Substitutions in a nanobody against a BrnT family toxin

The target is a BrnT family toxin from Sphingomonas: MEIEFDPAKRLLTLTDRRLDFLDAPRLFESRSLTVVDDRIDYGEERFVSYGFIDAIAIALVWTDREGVMRIISMRKMHIEEIQYVGLD

The starting nanobody, numbered sequentially along its chain, is: QVQLVESGGGLVQAGGSLRLSCAASGSISRVIPMGWYRQAPGKQREVVATSANDGSTYYADSVKGRFTISRDNDKNTVDLQMNNLKPEDTADYYCRAIILLRSGKLDAYWGQGTQVTVSS

Predicted structure:
Amino acid sequence: MEIEFDPAKRLLTLTDRRLDFLDAPRLFESRSLTVVDDRIDYGEERFVSYGFIDAIAIALVWTDREGVMRIISMRKMHIEEIQYVGLD
Amino acid sequence: QVQLVESGGGLVQAGGSLRLSCAASGSISRVIPMGWYRQAPGKQREVVATSANDGSTYYADSVKGRFTISRDNDKNTVDLQMNNLKPEDTADYYCRAIILLRSGKLDAYWGQGTQVTVSS
Repeated sequence: MEIEFDPAKRLLTLTDRRLDFLDAPRLFESRSLTVVDDRIDYGEERFVSYGFIDAIAIALVWTDREGVMRIISMRKMHIEEIQYVGLD
Repeated sequence: QVQLVESGGGLVQAGGSLRLSCAASGSISRVIPMGWYRQAPGKQREVVATSANDGSTYYADSVKGRFTISRDNDKNTVDLQMNNLKPEDTADYYCRAIILLRSGKLDAYWGQGTQVTVSS
């Protein structure tokens, strides 16, 4: 599955959080949970996926653009989030 | 190998109901989102409803309150209950899913489509 993203946002996320959007597909190689993100829905469905990349708990915001996964944001989960979504 | 198979389409009078079903089969580790798109003649394919694997749902504004999506994670199925159907709902309806295979490959899949025709 191909990915796309804003290159400036990729660079900021890599610099500020040490997370790379290019690694996003790896989140799905282990146990993960995906929910619909309905906070900002005015014509486009968005998803939040919770999972792990190199044992780091990650929350990934993305959308499906006709078979291309557009990465919107990527961050580490807090421990309370990990417990809440049931990913151990 | 993944296959999405739709059923339940047909001809129905306005105000009537139909239930669509889709089943995913193959070497599946996990189905991520699963849902329904539609395409009317001369129009672009559009999302109708999607269910994420936690049970949360998305509906297009044009179907809210009339359509209900439901999902069975054990059977890898998604159903679309369509009530109070209108001629504007006439379209080919397609199942779509993003699926992680047991091999570790992640990809998007479409079903072959099922026709829904709503007569006035």

None of these binders has been made or tested, and all structures and binding effects are predictions.

Q: What does Y58L, in CDR2 of the starting nanobody, do?

A: This design is predicted to bind far better. Y58 rests against target V36 and E45, and leucine keeps both while reaching D38 and I40. Binder V47 also meets target E45, binder A52 meets target V36, and binder D54 gains a backbone hydrogen bond with target T34. The smaller side chain may let CDR2 settle closer. This design becomes the parent sequence, the best so far, on which further substitutions are made and judged.

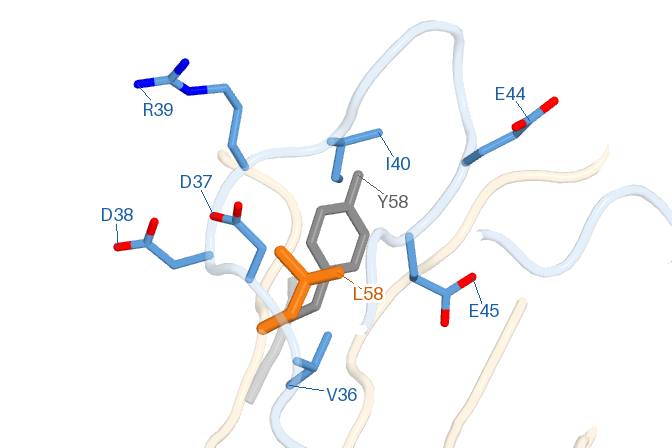
Y58L, with the old side chain in gray, the new one in orange, and target residues including V36, D38, I40 and E45 in blue. Here and below, any dashes link polar atoms that lie close in one sampled model; the text goes by what most predictions agree on, which may be fewer bonds.

Q: How does the CDR3 pair L100F/D107E fare?

A: The pair is expected to enhance affinity. L100 only grazes target F28, whereas phenylalanine lies against F28 and E29. D107 hardly reaches target M1, but glutamate hydrogen-bonds to its backbone. Binder L106 also gains contact with target M69. Greater reach could help at either position, so neither substitution gets sole credit. Both join the parent sequence.

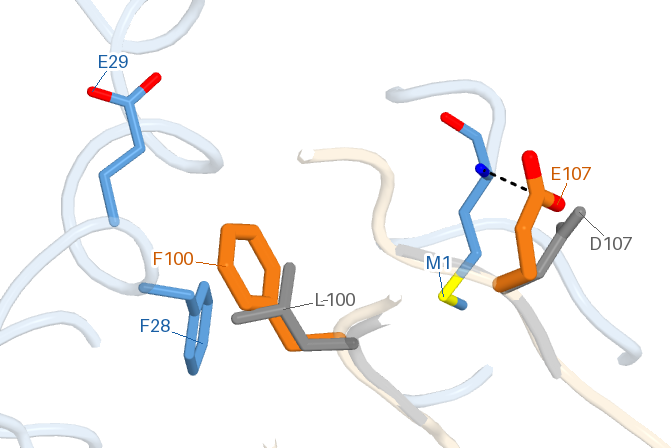
L100F/D107E beside target M1, F28 and E29.

Q: What happens with I98T/L106F, also in CDR3?

A: The design is predicted to bind far worse and is set aside. In the parent sequence, I98 touches target M1, W62 and D64, while L106 pairs its backbone with target M1 and nestles among M1, F28 and M69. The variant has no reliable binding pose. Threonine offers less nonpolar surface and phenylalanine may crowd its neighbors, but their effects cannot be separated.

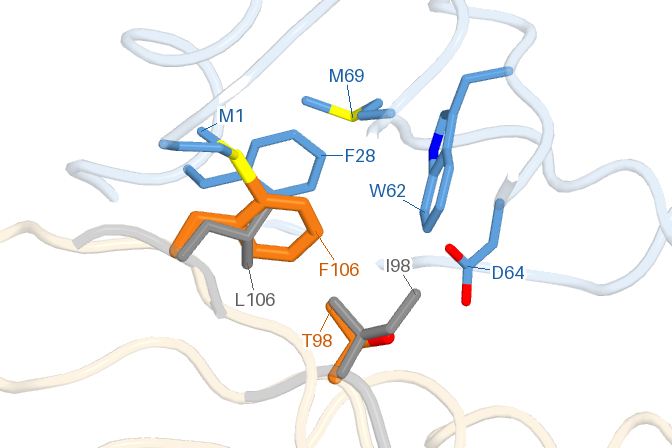
I98T/L106F with target M1, F28, W62, D64 and M69.

Q: What is the effect of R96D/E107D in CDR3?

A: It is expected to reduce affinity sharply, so the parent sequence stays. R96 forms a salt bridge with target D64, and E107 bonds to the backbone of target M1. The variant cannot be placed with confidence. Aspartate at 96 would plausibly turn attraction into repulsion, though shortening residue 107 may also contribute.

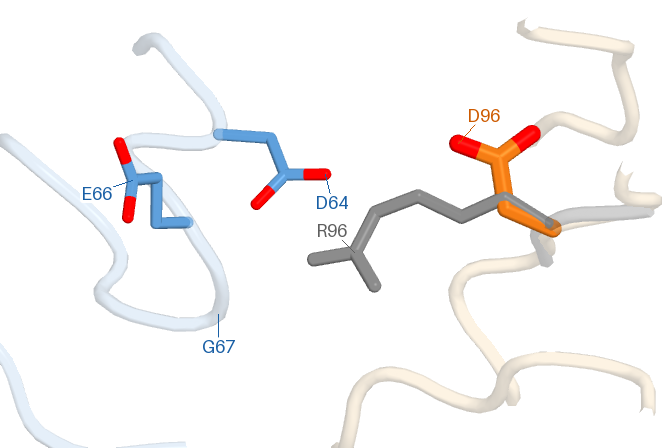
R96D laid onto the parent sequence's pose, near target D64, E66 and G67.

Q: How does N53F/R96L, spanning CDR2 and CDR3, compare?

A: This combination is predicted to bind much worse and is dropped. N53 hydrogen-bonds to the backbone of target T34, and R96 pairs with target D64. Neither hydrophobic side chain can supply such polar interactions, which may be why no dependable pose emerges.

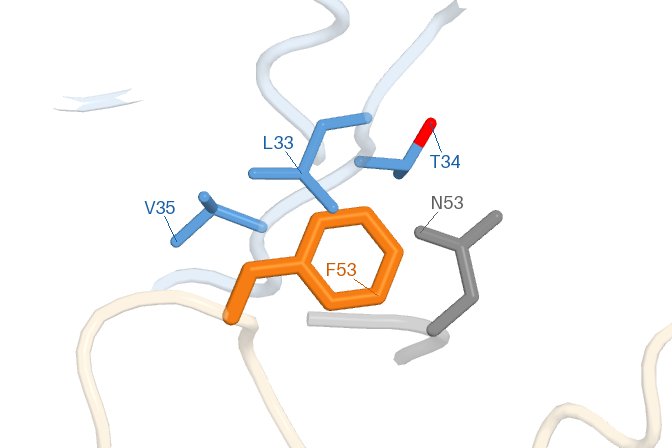
N53F overlaid on the parent sequence's pose, beside target L33, T34 and V35.

Q: What about Y59F/R96L, in the same two loops?

A: The design is predicted to bind far worse, with no trustworthy pose, and is not kept. Y59 only brushes target I40, so removing its hydroxyl looks mild next to losing the salt bridge to target D64. The designs that replace R96 together suggest that its charge matters, although none changes it alone.

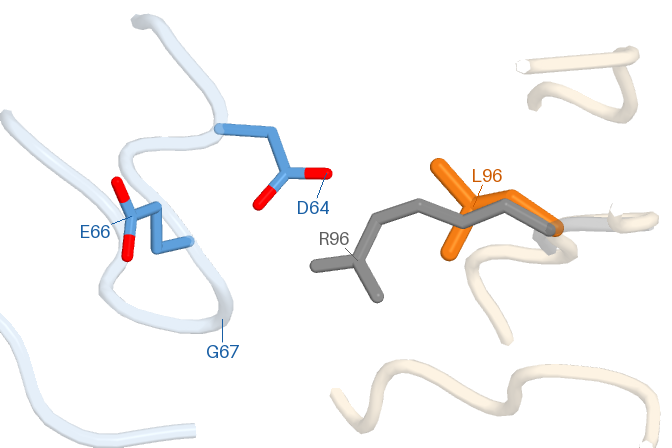
R96L placed on the parent sequence's pose, near target D64, E66 and G67.

Q: What does T50Y/N53H do in CDR2?

A: These substitutions are expected to reduce affinity greatly, and neither is retained. T50 hydrogen-bonds to target E45 and sits against E45 and F47, while N53 bonds to the backbone of target T34. The variant's placement is uncertain. Tyrosine may be too large for the threonine's space, and histidine may not reproduce asparagine's bonding geometry.

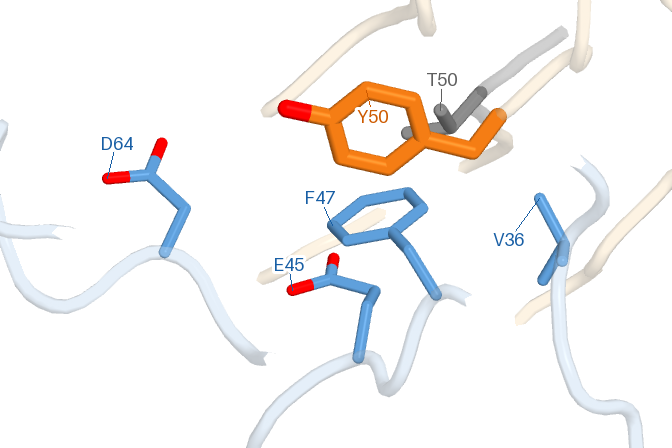
T50Y among target V36, E45, F47 and D64.

Q: How does P33V, in CDR1, affect binding?

A: The valine design is predicted to bind better. Proline and valine both lean on target F47, and binder I98 loses its contact with target M1, so the contacts do not explain the gain. Removing proline's backbone constraint may let the loop sit more comfortably. P33V enters the parent sequence.

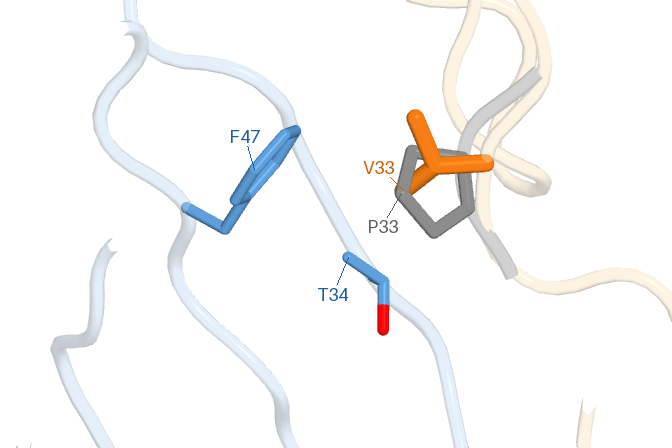
P33V next to target T34 and F47.

Q: What follows from L106P/E107K in CDR3?

A: The nanobody is predicted to bind far worse, and the parent sequence stands. Both original residues hydrogen-bond to the backbone of target M1, and L106 also touches target F28 and M69. No convincing pose is found for the variant. Proline lacks a backbone NH and could disrupt the pairing, while lysine reverses the neighboring charge; either might be responsible.

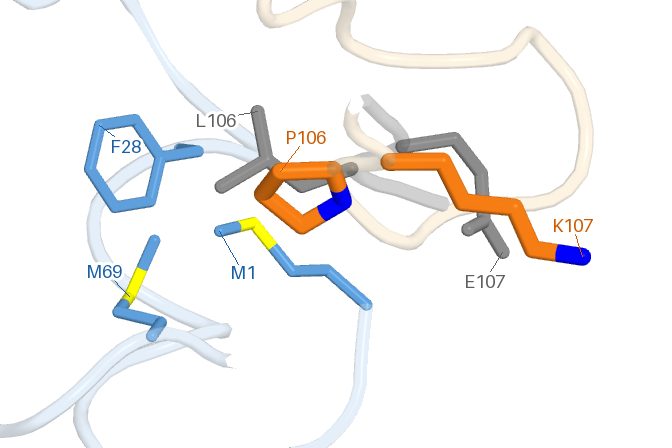
L106P/E107K with target M1, F28 and M69.

Q: How does A52F/I98L, in CDR2 and CDR3, turn out?

A: It is expected to reduce affinity substantially and is discarded. The small A52 fits against target T34, V35 and V36, and I98 meets target W62 and D64. The variant lacks a reliable pose. A phenyl ring could push CDR2 off that target strand, though altered branching at 98 may matter too.

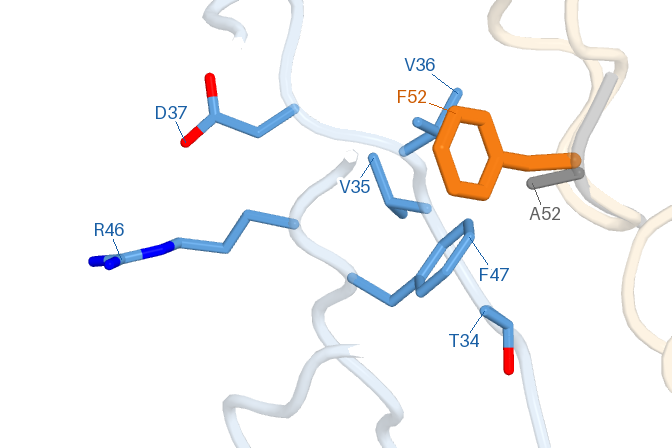
A52F laid onto the parent sequence's pose, with target residues including T34, V35, V36 and F47.

Q: What do two methionines, S56M/L106M, do in CDR2 and CDR3?

A: With them, the design is predicted to bind much worse, so neither is kept. S56 hydrogen-bonds to the backbone of target V36, and L106 lies among target M1, F28 and M69. The new contacts cannot be assigned confidently. Methionine lacks serine's hydroxyl and leucine's branched shape, and either difference could be costly.

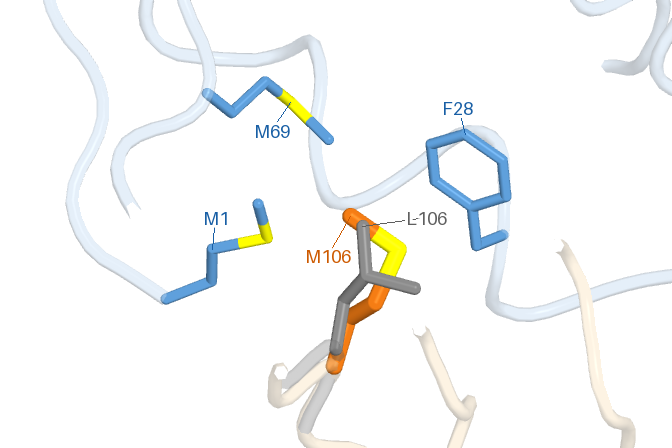
L106M beside target M1, F28 and M69.

Q: What is the result of D54L/I98T, again in CDR2 and CDR3?

A: This design is predicted to bind far worse and is left behind. D54 originally lies along target L33, T34 and V35, pairing its backbone with T34. The variant adopts a different pose, where L54 touches target T34, V36 and F47 without that pairing. Residue 98 leaves target W62 and D64 to touch Y84 and hydrogen-bond to its backbone. These new contacts apparently do not make up for the original arrangement.

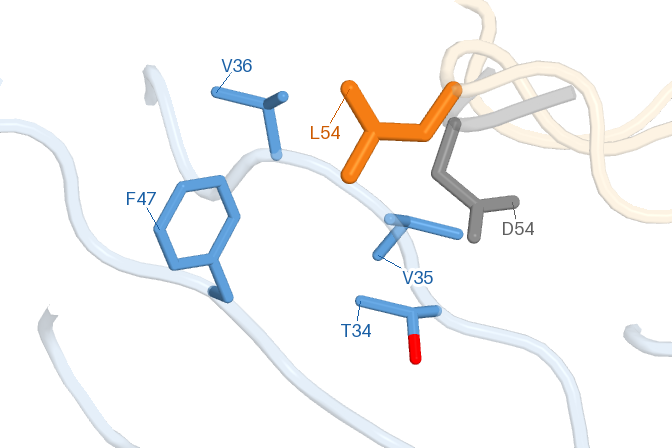
D54L with the earlier binder laid onto the variant's pose, near target T34, V35, V36 and F47.

Q: What does F100W change in CDR3?

A: The design is predicted to bind about as well as the parent sequence, which keeps F100. Tryptophan covers target F28 and E29 as phenylalanine does, and adds a hydrogen bond to the F28 backbone. The site seems to accept either ring, and the extra bond may merely replace one made with water.

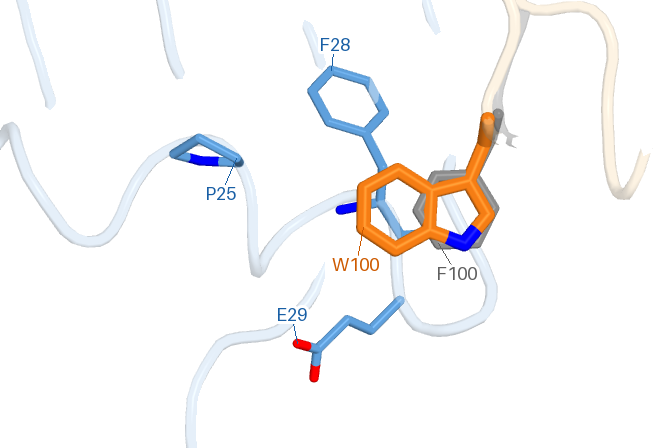
F100W against target P25, F28 and E29.

Q: How does the single CDR3 substitution L106D fare?

A: Aspartate is expected to reduce affinity severely and is not adopted. Leucine's contacts with target M1, F28 and M69 give way to an uncertain pose. Burying a charge among these nonpolar residues is probably unfavorable. Here the loss can be assigned to position 106 alone.

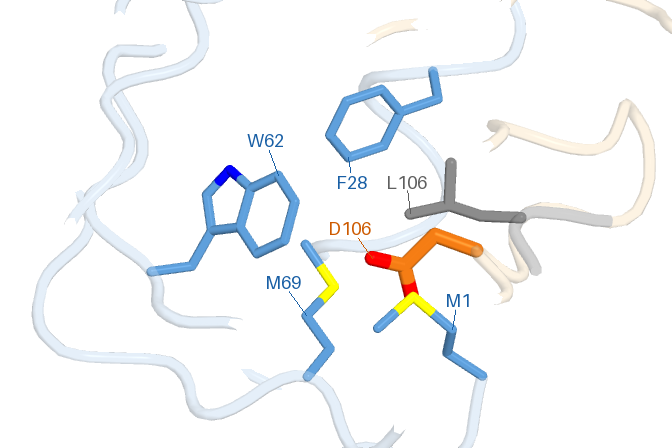
L106D overlaid on the parent sequence's pose, among target M1, F28, W62 and M69.

Q: What happens when L58G removes a CDR2 side chain?

A: The glycine design is predicted to bind worse, so L58 stays. Leucine contacts target V36, D38, I40 and E45, whereas glycine only skims V36, I40 and E45. Binder A52 loses target V36 and binder L106 loses target M69, although binder I98 regains target M1. Since leucine outperforms both glycine and tyrosine, the site appears to favor a medium-sized nonpolar residue.

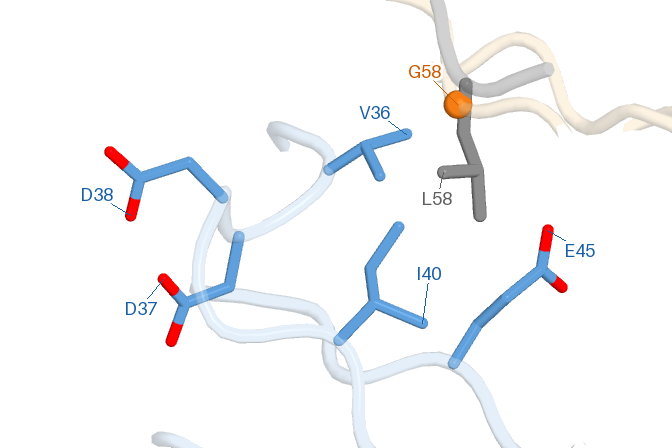
L58G with target V36, D37, D38, I40 and E45.

Q: What is the effect of N53V, in CDR2?

A: It is expected to reduce affinity greatly, and the parent sequence keeps N53. Valine still touches target T34 but loses asparagine's hydrogen bond to its backbone. A new contact between binder S56 and target V35 does not compensate. This suggests that the bond matters, consistent with the earlier designs containing N53F or N53H.

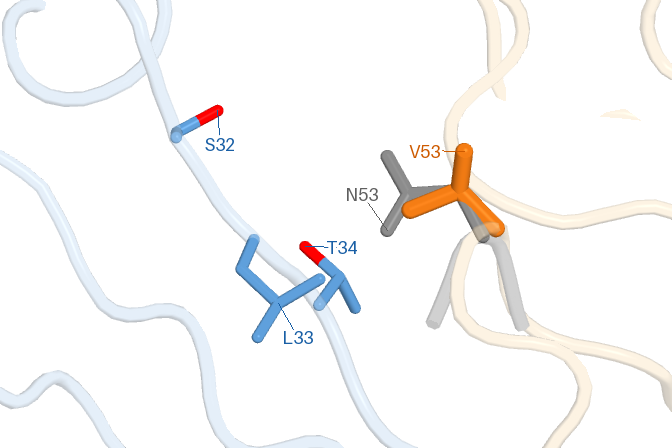
N53V beside target S32, L33 and T34.

Q: How does R30I/D54S, in CDR1 and CDR2, compare?

A: The design is predicted to bind better, and both substitutions are kept. R30 hydrogen-bonds to the backbones of target F28 and S30, whereas isoleucine makes no lasting contact. S54 preserves the contacts with target L33 and V35 and the backbone pairing with T34, and adds another hydrogen bond to the T34 backbone. Binder S56 gains target V35, while binder Y37 sits less closely against target E45. Serine's added bond may outweigh the losses, but neither substitution is examined alone.

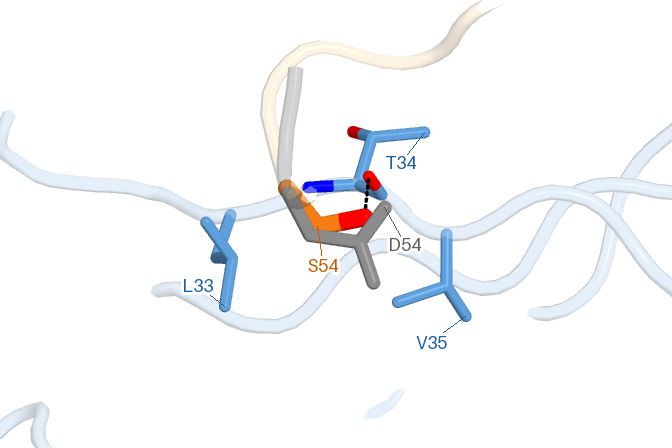
D54S along target L33, T34 and V35.

The best design overall carries R30I/P33V/D54S/Y58L/L100F/D107E. It has a confidently modelled interface and is predicted to bind far better than the starting nanobody.

Its sequence is: QVQLVESGGGLVQAGGSLRLSCAASGSISIVIVMGWYRQAPGKQREVVATSANSGSTLYADSVKGRFTISRDNDKNTVDLQMNNLKPEDTADYYCRAIIFLRSGKLEAYWGQGTQVTVSS

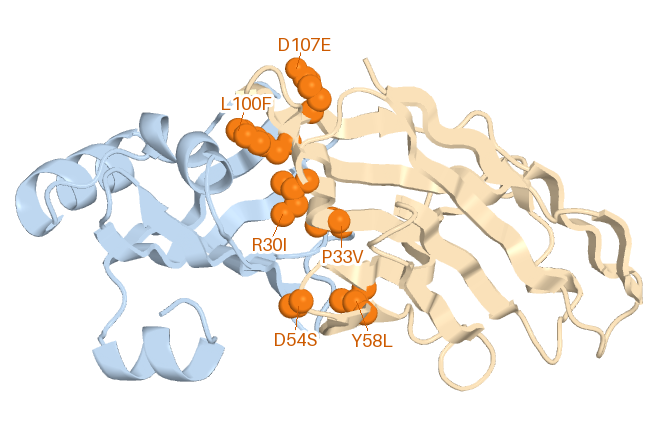
The whole final complex, with the target in pale blue, the binder in pale orange and the side chains that differ from the start as orange spheres.

The predictions favor a binder whose CDR2 lies closely along the target strand from L33 to V36. Small or hydrogen-bonding residues suit this stretch: binder A52 fits against it, while N53, S54 and S56 bond to its backbone. Binder position 58 favors a medium-sized aliphatic side chain, with leucine covering target V36, D38, R39 and I40 in the final model. Nearby, binder Y37 and T50 hydrogen-bond to target E45, and valine is preferred to proline at binder position 33, against target F47.

In CDR3, the predictions favor leucine at 106 among target M1, F28 and M69, with its backbone paired to M1. They also support a positive R96 opposite target D64, a nonpolar I98 against target W62, and E107 reaching the backbone of target M1, though that evidence comes from paired substitutions. Either phenylalanine or tryptophan serves at binder position 100, over target F28 and E29.

The clearest things to avoid in the binder are a negative charge at 106, loss of the hydrogen bond at 53, and either glycine or tyrosine at 58. Paired substitutions also warn against large rings at 50 and 52, long nonpolar side chains at 54 and 56, and replacing R96, I98 or L106, even with residues of similar chemistry at the latter two.